The starting design was an antibody Fv against competence protein ComEA from Oceanospirillales, whose sequence here may represent a single domain.

Target sequence: MIKHFFTALLVLILSTSSMAFAEGKSAKININTASAKTLDKELKYVGETIAKRIVEYRRKHGNFSSIEELSNVRGIGKKVVEANKKNVVVQ

Starting design: VH: QVQLVQSGAEVKKPGSSVKVSCKASGGEFIYYGISWVRQAPGQGLEYLGEVKPNSGITNYNKKFKGRVTITADKSTSTAYMELSSLRSEDTAVYYCARDDGDSWDYSIIMAYWGQGTMVTVSS VL: DVVMTQSPLSLPVTLGQPASISCRSSQSLTDDSGNTLLNWFQQRPGQSPRRLIYKASERDSGVPDRFSGSGSGTDFTLKISRVEAEDVGVYYCMQDVSDPITFGQGTKLEIK

A model of the two together, with the target as the first chain:
Amino acid sequence: MIKHFFTALLVLILSTSSMAFAEGKSAKININTASAKTLDKELKYVGETIAKRIVEYRRKHGNFSSIEELSNVRGIGKKVVEANKKNVVVQ
Amino acid sequence: QVQLVQSGAEVKKPGSSVKVSCKASGGEFIYYGISWVRQAPGQGLEYLGEVKPNSGITNYNKKFKGRVTITADKSTSTAYMELSSLRSEDTAVYYCARDDGDSWDYSIIMAYWGQGTMVTVSS
Amino acid sequence: DVVMTQSPLSLPVTLGQPASISCRSSQSLTDDSGNTLLNWFQQRPGQSPRRLIYKASERDSGVPDRFSGSGSGTDFTLKISRVEAEDVGVYYCMQDVSDPITFGQGTKLEIK
């Protein structure tokens, strides 16, 4: 009886963690993996030229460690970062 | 209000180096790129490169790669441009310029300019 | 490098008359979202450059509405609807699409 309870609880915990993890990531744009086309389409105030700069930046300098690092990309300032920070994740 | 104040004029000999400073006030220094542009007497504008003060990441015009070094000191809100192996054709006014990221427009580059620093290279 | 070609290089204008300055780029400055990374700068005699226009057509803060920019792709124009004495100086276009950033040669506007 106790062994079946722990098994059921462990499965529930793992299932809950997987679902919560997937929901958080699927709702937002990952700036370290998204294509230039996706960045152009999905980021506010970011067009084709700036989107290509984001991709080139991470290729040259490595992945972003925070959304604030987007401002290292020429043409992205504080207000562009603020406009997108609720819709962006880093991995 | 953003202000950029540059160091004073310099007279240098060929083969030496020069380091020009650009002190920013008004606004948040670490969020905005600082670019360097020069203008030889009677000539147009020429881009040298830029630095992002927060990260220290630079981008240089390949024409000057190996001779130009651009840095930023966050503690003093000051950017620097150093040009080495000076030649007579490096005689110019050197400007710093700061981006403006306070609008919702991503394309606000070189919004604020320093007063310029004359560098004369002569024997 | 992207080559920026201005014409004319010298532009004498009568006070109160319109002026028009052309800038052409060796490649398109307009992206697929319609953003055009073309800027115009004014440099009055003895002064630092001042940004007038960004994104080909957007006036910077404090720029009089007699200044207007237009164009897309590779062809751009800066217009002054009625030239005033304070408009004397050199005007530069600049592209921010491809590294390195490059400027046009400048157009010297003067009152005749």

All structures and outcomes were computed rather than measured, with each substitution judged by how a model rated the predicted interface. Binder residues carry H: for the heavy chain or L: for the light chain, and target residues have no prefix. Numbering runs sequentially along each chain, without an antibody scheme.

The Fv lay across several helices and their connecting loops. Three acidic residues, H:Glu50, L:Asp96 and L:Asp99, formed salt bridges with the target's Arg74, while H:Ile109 and L:Ile101 flanked it. CDR-H3 reached Tyr45, Ile50 and Lys79, CDR-H2 lay around Asn72, and CDR-L1 faced Asp40, Glu48 and Thr49. In CDR-H1, H:Glu28 paired with Lys78.

## Trial 1: H:Glu50 and H:Asp102

With H:Glu50→Ser and H:Asp102→Glu, the design ranked lower than the start. H:Glu50 had formed a salt bridge with Arg74, and H:Asp102 a backbone hydrogen bond with Lys79. The variant could not be placed reliably, so its contacts are unknown. A short, neutral serine cannot replace that salt bridge, which is a plausible cause, although the two substitutions were not separated.

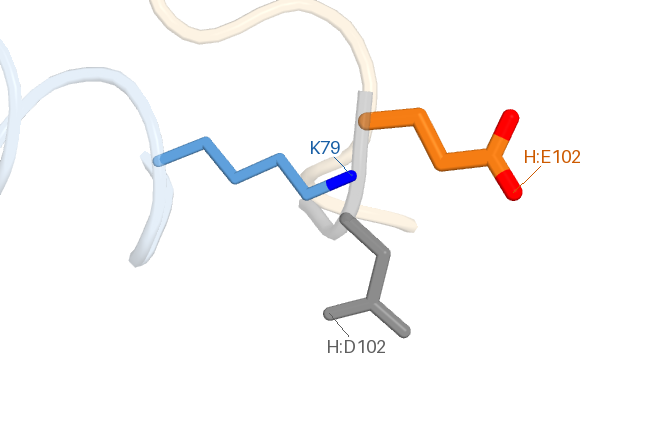
H:Asp102→Glu near Lys79, with the variant overlaid on the earlier pose, the old side chain in gray, the new one in orange and the target in blue. Here and below, any dashes link polar atoms that lie close in one sampled model; the text counts only contacts that most of the models share.

## Trial 2: H:Ile57

H:Ile57→Val left the ranking about the same and was not kept. Both side chains rested against the target's Tyr57 and His61, suggesting that the smaller branched residue supplied enough nonpolar surface for these rings. Elsewhere, H:Tyr31 gained contact with Ser71.

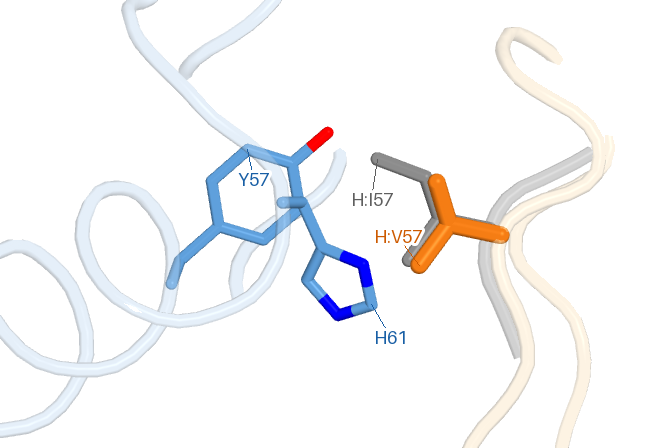
H:Ile57→Val beside the target's Tyr57 and His61, with the old binder overlaid on the new pose.

## Trial 3: L:Asp32 and L:Val97

The pair L:Asp32→Ser and L:Val97→Ile came out ahead in the prediction and became the best design so far. L:Asp32 had held a negative charge close to Glu48. Serine removed that charge, kept the backbone hydrogen bond and added another to Glu48 through its side chain. Its neighbor L:Ser33 gained contact with Gly47 and a hydrogen bond to the Glu48 backbone, while L:Ile101 lost contact with Arg74.

In CDR-L3, valine and isoleucine alike only grazed Thr49 and Arg53. Exchanging repulsion for a hydrogen bond is thus the likelier explanation, though neither substitution was tested alone.

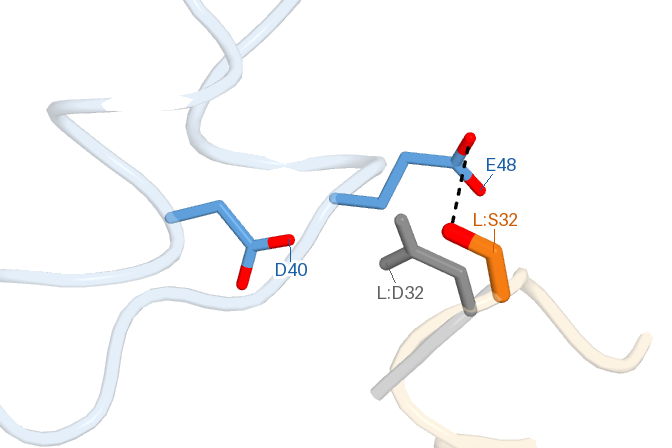
L:Asp32→Ser with the target's Asp40 and Glu48.

## Trial 4: H:Tyr106 and L:Asn35

Combining H:Tyr106→Asn with L:Asn35→His decreased predicted affinity relative to the best design so far. The CDR-H3 tyrosine had lain against Ile50 and Gly75. Asparagine still touched Ile50 and hydrogen-bonded to the Tyr45 backbone, but no longer reached Gly75. L:His35 remained peripheral near Val46 and Gly47, and L:Ile101 regained Arg74. The new polar bond may have been a poor exchange for a broad aromatic surface.

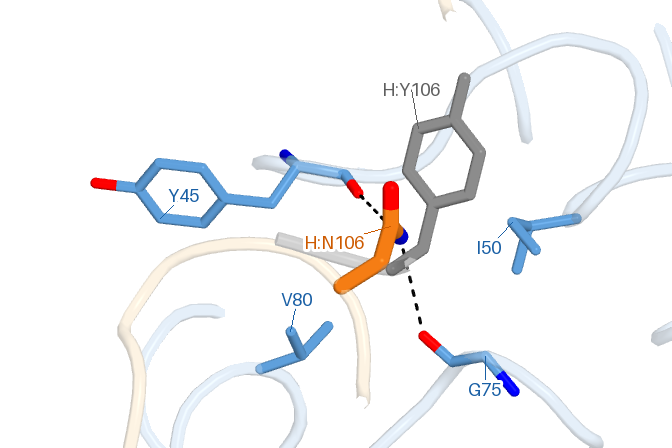
H:Tyr106→Asn among Tyr45, Ile50, Gly75 and Val80.

## Trial 5: H:Tyr31 and L:Asp31

H:Tyr31→His together with L:Asp31→Ser was strongly disfavored by the calculation, which found no dependable arrangement for the complex. H:Tyr31 had touched Ser71 and Lys78. L:Asp31, although near the like charge of Glu48, had hydrogen-bonded to both the backbone and side chain of Thr49. Either substitution could be responsible, but an aspartate beside another acid may make bonds that outweigh the repulsion.

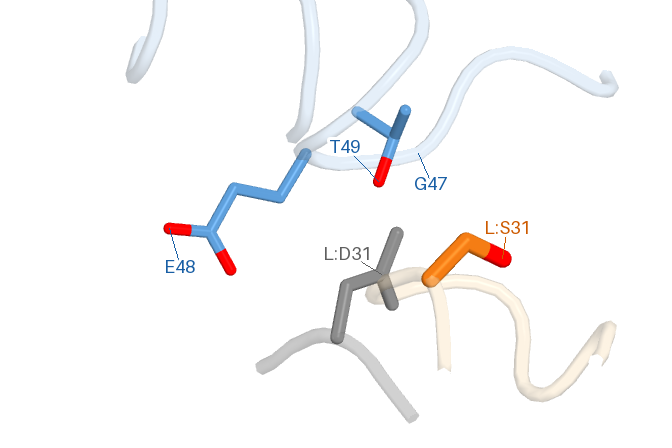
L:Asp31→Ser beside Gly47, Glu48 and Thr49.

## Trial 6: H:Ser103 and H:Tyr106

The variant carrying H:Ser103→Leu and H:Tyr106→Arg ranked far below the best design so far. H:Ser103 had only skimmed Lys79 and Val80, whereas H:Tyr106 had covered Ile50 and Gly75. A flexible, charged arginine may suit that nonpolar patch poorly. The modelled placement was too uncertain to confirm this or to clear the leucine.

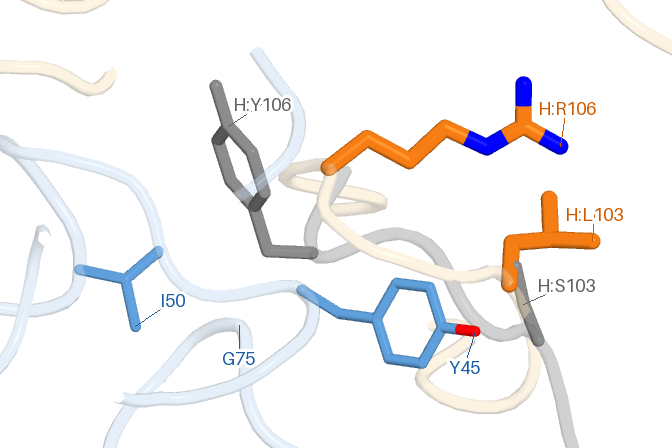
H:Tyr106→Arg and H:Ser103→Leu with Tyr45, Ile50 and Gly75.

## Trial 7: H:Ser103

H:Ser103→Lys made no appreciable difference to the prediction and was not carried forward. Lysine, like serine, hardly reached Lys79 and Val80, which suggests room for a long side chain at this edge. Added contacts of H:Ile108 with Gly75 and L:Ile101 with Arg74 brought no evident advantage.

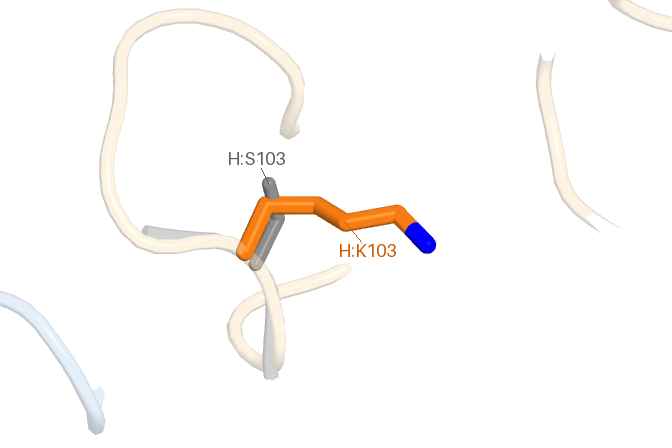
H:Ser103→Lys, with no target residue near enough to be drawn.

## Trial 8: H:Tyr106

On its own, H:Tyr106→Lys was computed to be unfavorable. Lysine lay against Val46 and Gly47 instead of Ile50 and Gly75, and a new contact between H:Asp102 and Lys79 did not compensate. This trial isolated the position. Read alongside the asparagine and arginine variants, it suggests that the patch prefers an aromatic ring to a small polar or long charged side chain.

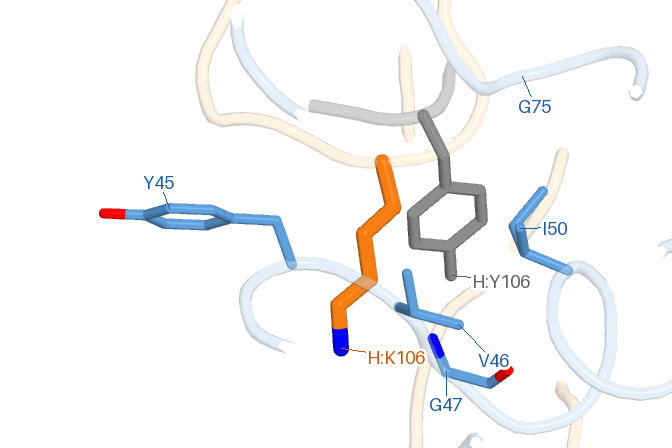
H:Tyr106→Lys among Tyr45, Val46, Gly47, Ile50 and Gly75.

## Trial 9: H:Trp104 and L:Ser33

After H:Trp104→Pro and L:Ser33→Asp, predicted affinity decreased sharply, and the binder's position became uncertain. The tryptophan had touched Tyr45, Lys79 and Ala83, and the serine had hydrogen-bonded to Asp40 and the Glu48 backbone. Both substitutions are suspect: proline restricts the backbone and could distort CDR-H3, while aspartate replaces a hydrogen bond donor with a negative charge near two acidic residues.

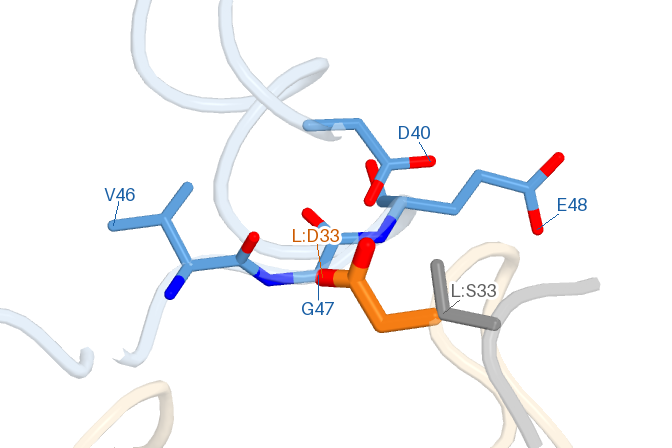
L:Ser33→Asp near Asp40, Val46, Gly47 and Glu48, with the variant overlaid on the earlier pose.

## Trial 10: H:Trp104 and L:Leu37

H:Trp104→Val with L:Leu37→Tyr came out far ahead in the prediction, and both joined the best design so far. Valine kept the contacts with Tyr45 and Lys79 but gave up Ala83. Tyrosine sat against Thr49, as leucine had.

Elsewhere, L:Ile97 gained a backbone hydrogen bond with Arg53, and L:Ile101 returned to Arg74. The salt bridge from L:Asp96 to Arg53 disappeared, as did the packing of H:Glu28 against Lys78 and H:Ile109 against Arg74. These mixed changes do not readily explain so large a gain, and the credit belongs to the pair.

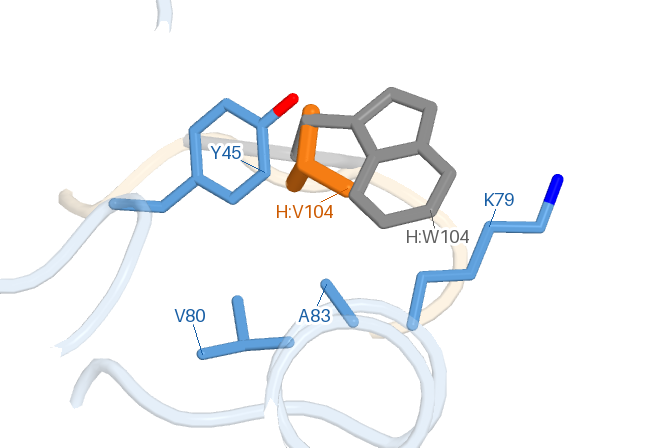
H:Trp104→Val with Tyr45, Lys79, Val80 and Ala83.

## Trial 11: H:Lys52

H:Lys52→Ser ranked about level with the best design so far, so lysine stayed. Lysine had hydrogen-bonded to the Ser71 backbone, while serine bonded to the Asn72 backbone. Both touched Asn72, and H:Ile109 regained Arg74 in the variant. One hydrogen bond apparently stood in for the other, with no need for a positive charge.

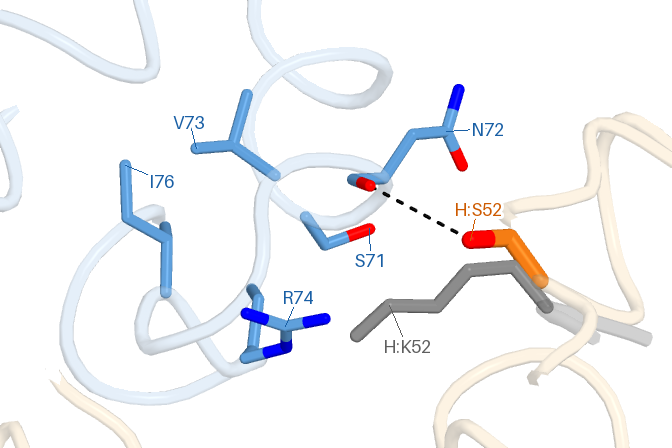
H:Lys52→Ser beside Ser71, Asn72, Val73, Arg74 and Ile76.

## Trial 12: L:Tyr37 and L:Asp96

Introducing L:Tyr37→His and L:Asp96→Ser put the design far behind in the prediction. L:Tyr37 had rested on Thr49, and L:Asp96 had made a backbone hydrogen bond with Arg53. No trustworthy structure emerged for comparison. Histidine offers a smaller, more polar ring, and serine removes a negative charge near Arg53 and Arg74, so either could have contributed.

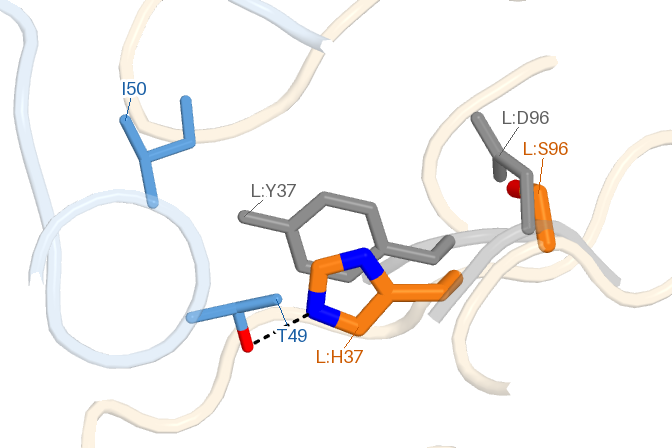
L:Tyr37→His and L:Asp96→Ser with Thr49 and Ile50.

## Trial 13: H:Lys52

H:Lys52→His increased predicted affinity and was carried into the best design so far. Histidine gave up the bond to Ser71 but lay against both Asn72 and Arg74. Nearby, H:Tyr31 reached Glu68, H:Asn54 hydrogen-bonded to the Glu68 backbone, and H:Ser55 added a backbone hydrogen bond with Asn72. L:Ser33 lost contact with Gly47.

Serine had also removed the positive charge, without benefit, so charge relief alone seems insufficient. More likely, the ring fitted this target loop and helped neighboring binder residues settle.

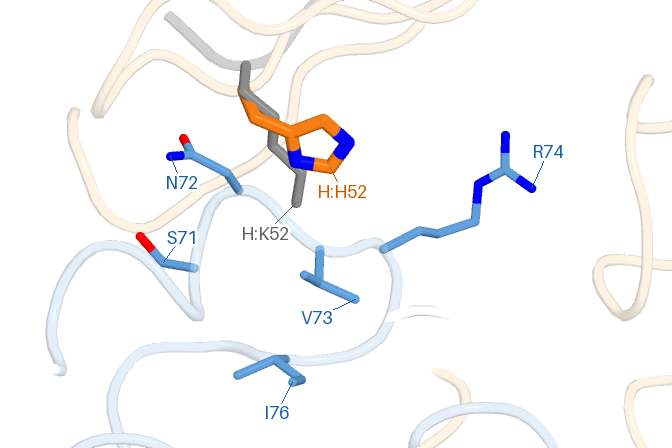
H:Lys52→His beside Ser71, Asn72, Val73, Arg74 and Ile76.

## Trial 14: H:Ile109 and L:Asp31

H:Ile109→Phe plus L:Asp31→Gly was computed to be highly unfavorable, and the complex could not be modelled with confidence. Phenylalanine may have crowded Arg74, where isoleucine had fitted. Glycine removed the side chain that had hydrogen-bonded to Thr49. Both variants lacking L:Asp31 fell far behind, which implicates that residue, although each carried a second substitution.

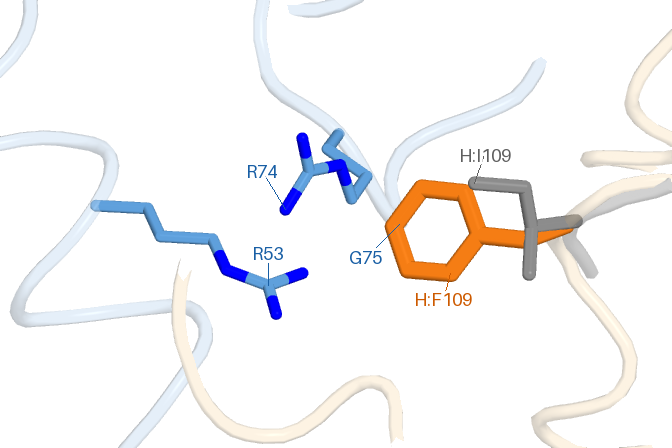
H:Ile109→Phe near Arg53, Arg74 and Gly75, with the variant overlaid on the earlier pose.

## Trial 15: L:Tyr37

L:Tyr37→Phe was essentially neutral in the calculation, and tyrosine was retained. Phenylalanine met Thr49 just as tyrosine had, with no changes elsewhere. The hydroxyl group therefore appears dispensable, and whatever this position contributes probably comes from the ring.

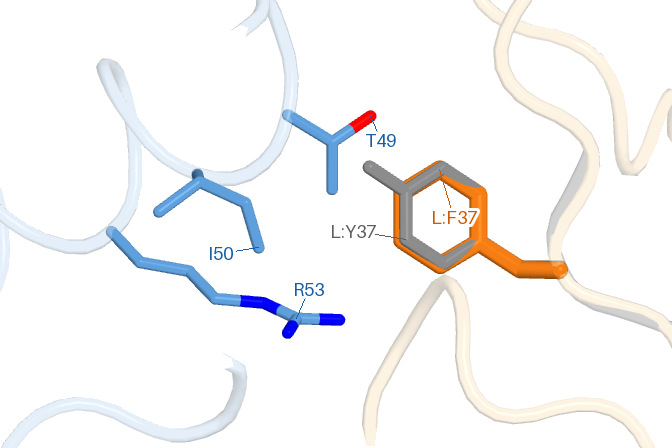
L:Tyr37→Phe with Thr49, Ile50 and Arg53.

## Trial 16: H:Ser55 and H:Asp102

With H:Ser55→Leu and H:Asp102→His, predicted affinity stayed about the same, and neither was kept. Leucine preserved the backbone hydrogen bond with Asn72 but traded the side-chain bond for packing against Glu69 and Asn72. Histidine, like aspartate, only brushed Lys79.

H:Glu28 gained packing with Lys78, H:Tyr32 touched Gly77, and H:Ser107 formed a backbone bond with Gly75. Meanwhile, H:Tyr31 left Glu68, and H:Gly101 lost its backbone bonds with Lys78 and Lys79. The gains and losses may have cancelled.

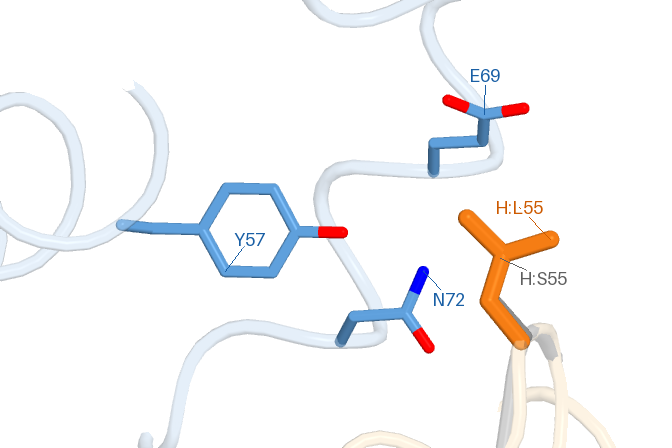
H:Ser55→Leu near the target's Tyr57, Glu69 and Asn72.

## The overall best design

The design from trial 13 ranked highest, far above the start. It carried L:Asp32→Ser, L:Val97→Ile, H:Trp104→Val, L:Leu37→Tyr and H:Lys52→His, and its interface was predicted with confidence.

Final design: VH: QVQLVQSGAEVKKPGSSVKVSCKASGGEFIYYGISWVRQAPGQGLEYLGEVHPNSGITNYNKKFKGRVTITADKSTSTAYMELSSLRSEDTAVYYCARDDGDSVDYSIIMAYWGQGTMVTVSS VL: DVVMTQSPLSLPVTLGQPASISCRSSQSLTDSSGNTYLNWFQQRPGQSPRRLIYKASERDSGVPDRFSGSGSGTDFTLKISRVEAEDVGVYYCMQDISDPITFGQGTKLEIK

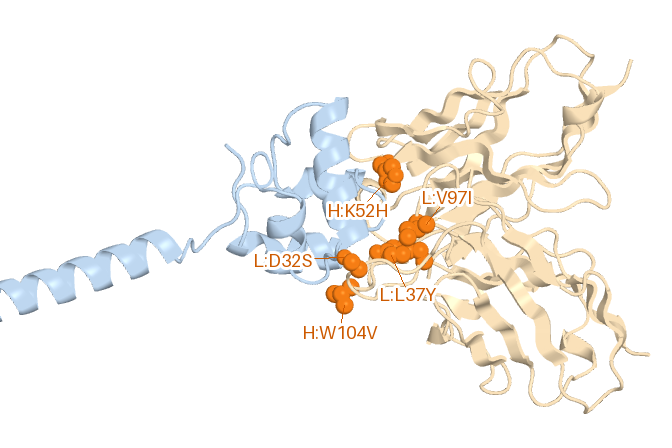
The final complex, with the target in pale blue, the binder in pale orange and the side chains that differ from the start as orange spheres.

## What this target wants from a binder

The predictions favored a binder that surrounds Arg74. In the final model, H:Glu50 and L:Asp99 supplied salt bridges, the framework residue H:Tyr47 a hydrogen bond, and H:His52, H:Ile109 and L:Ile101 close packing. H:His52 outranked both lysine and serine, while its small polar neighbors H:Asn54 and H:Ser55 bonded to Glu68, Ser71 and Asn72. Backbone bonds tied H:Gly101 to Lys78 and Lys79, and L:Asp96 and L:Ile97 to Arg53.

Near the acidic Glu48, the favored designs had small neutral hydrogen bond donors, L:Ser32 and L:Ser33, while keeping L:Asp31 bonded to Thr49. They placed the aromatic H:Tyr106 against Ile50, and combined the compact, nonpolar H:Val104 at Tyr45 and Lys79 with L:Tyr37 or L:Phe37 at Thr49. Some variation was tolerated at H:Ser55, H:Ile57, H:Asp102 and H:Ser103.

The clearest thing to avoid is a positively charged replacement for H:Tyr106. On the weaker evidence of paired substitutions, the predictions also argue against removing the acids H:Glu50, L:Asp31 or L:Asp96, adding an acid at L:Ser33, putting proline in place of H:Val104, or enlarging H:Ile109.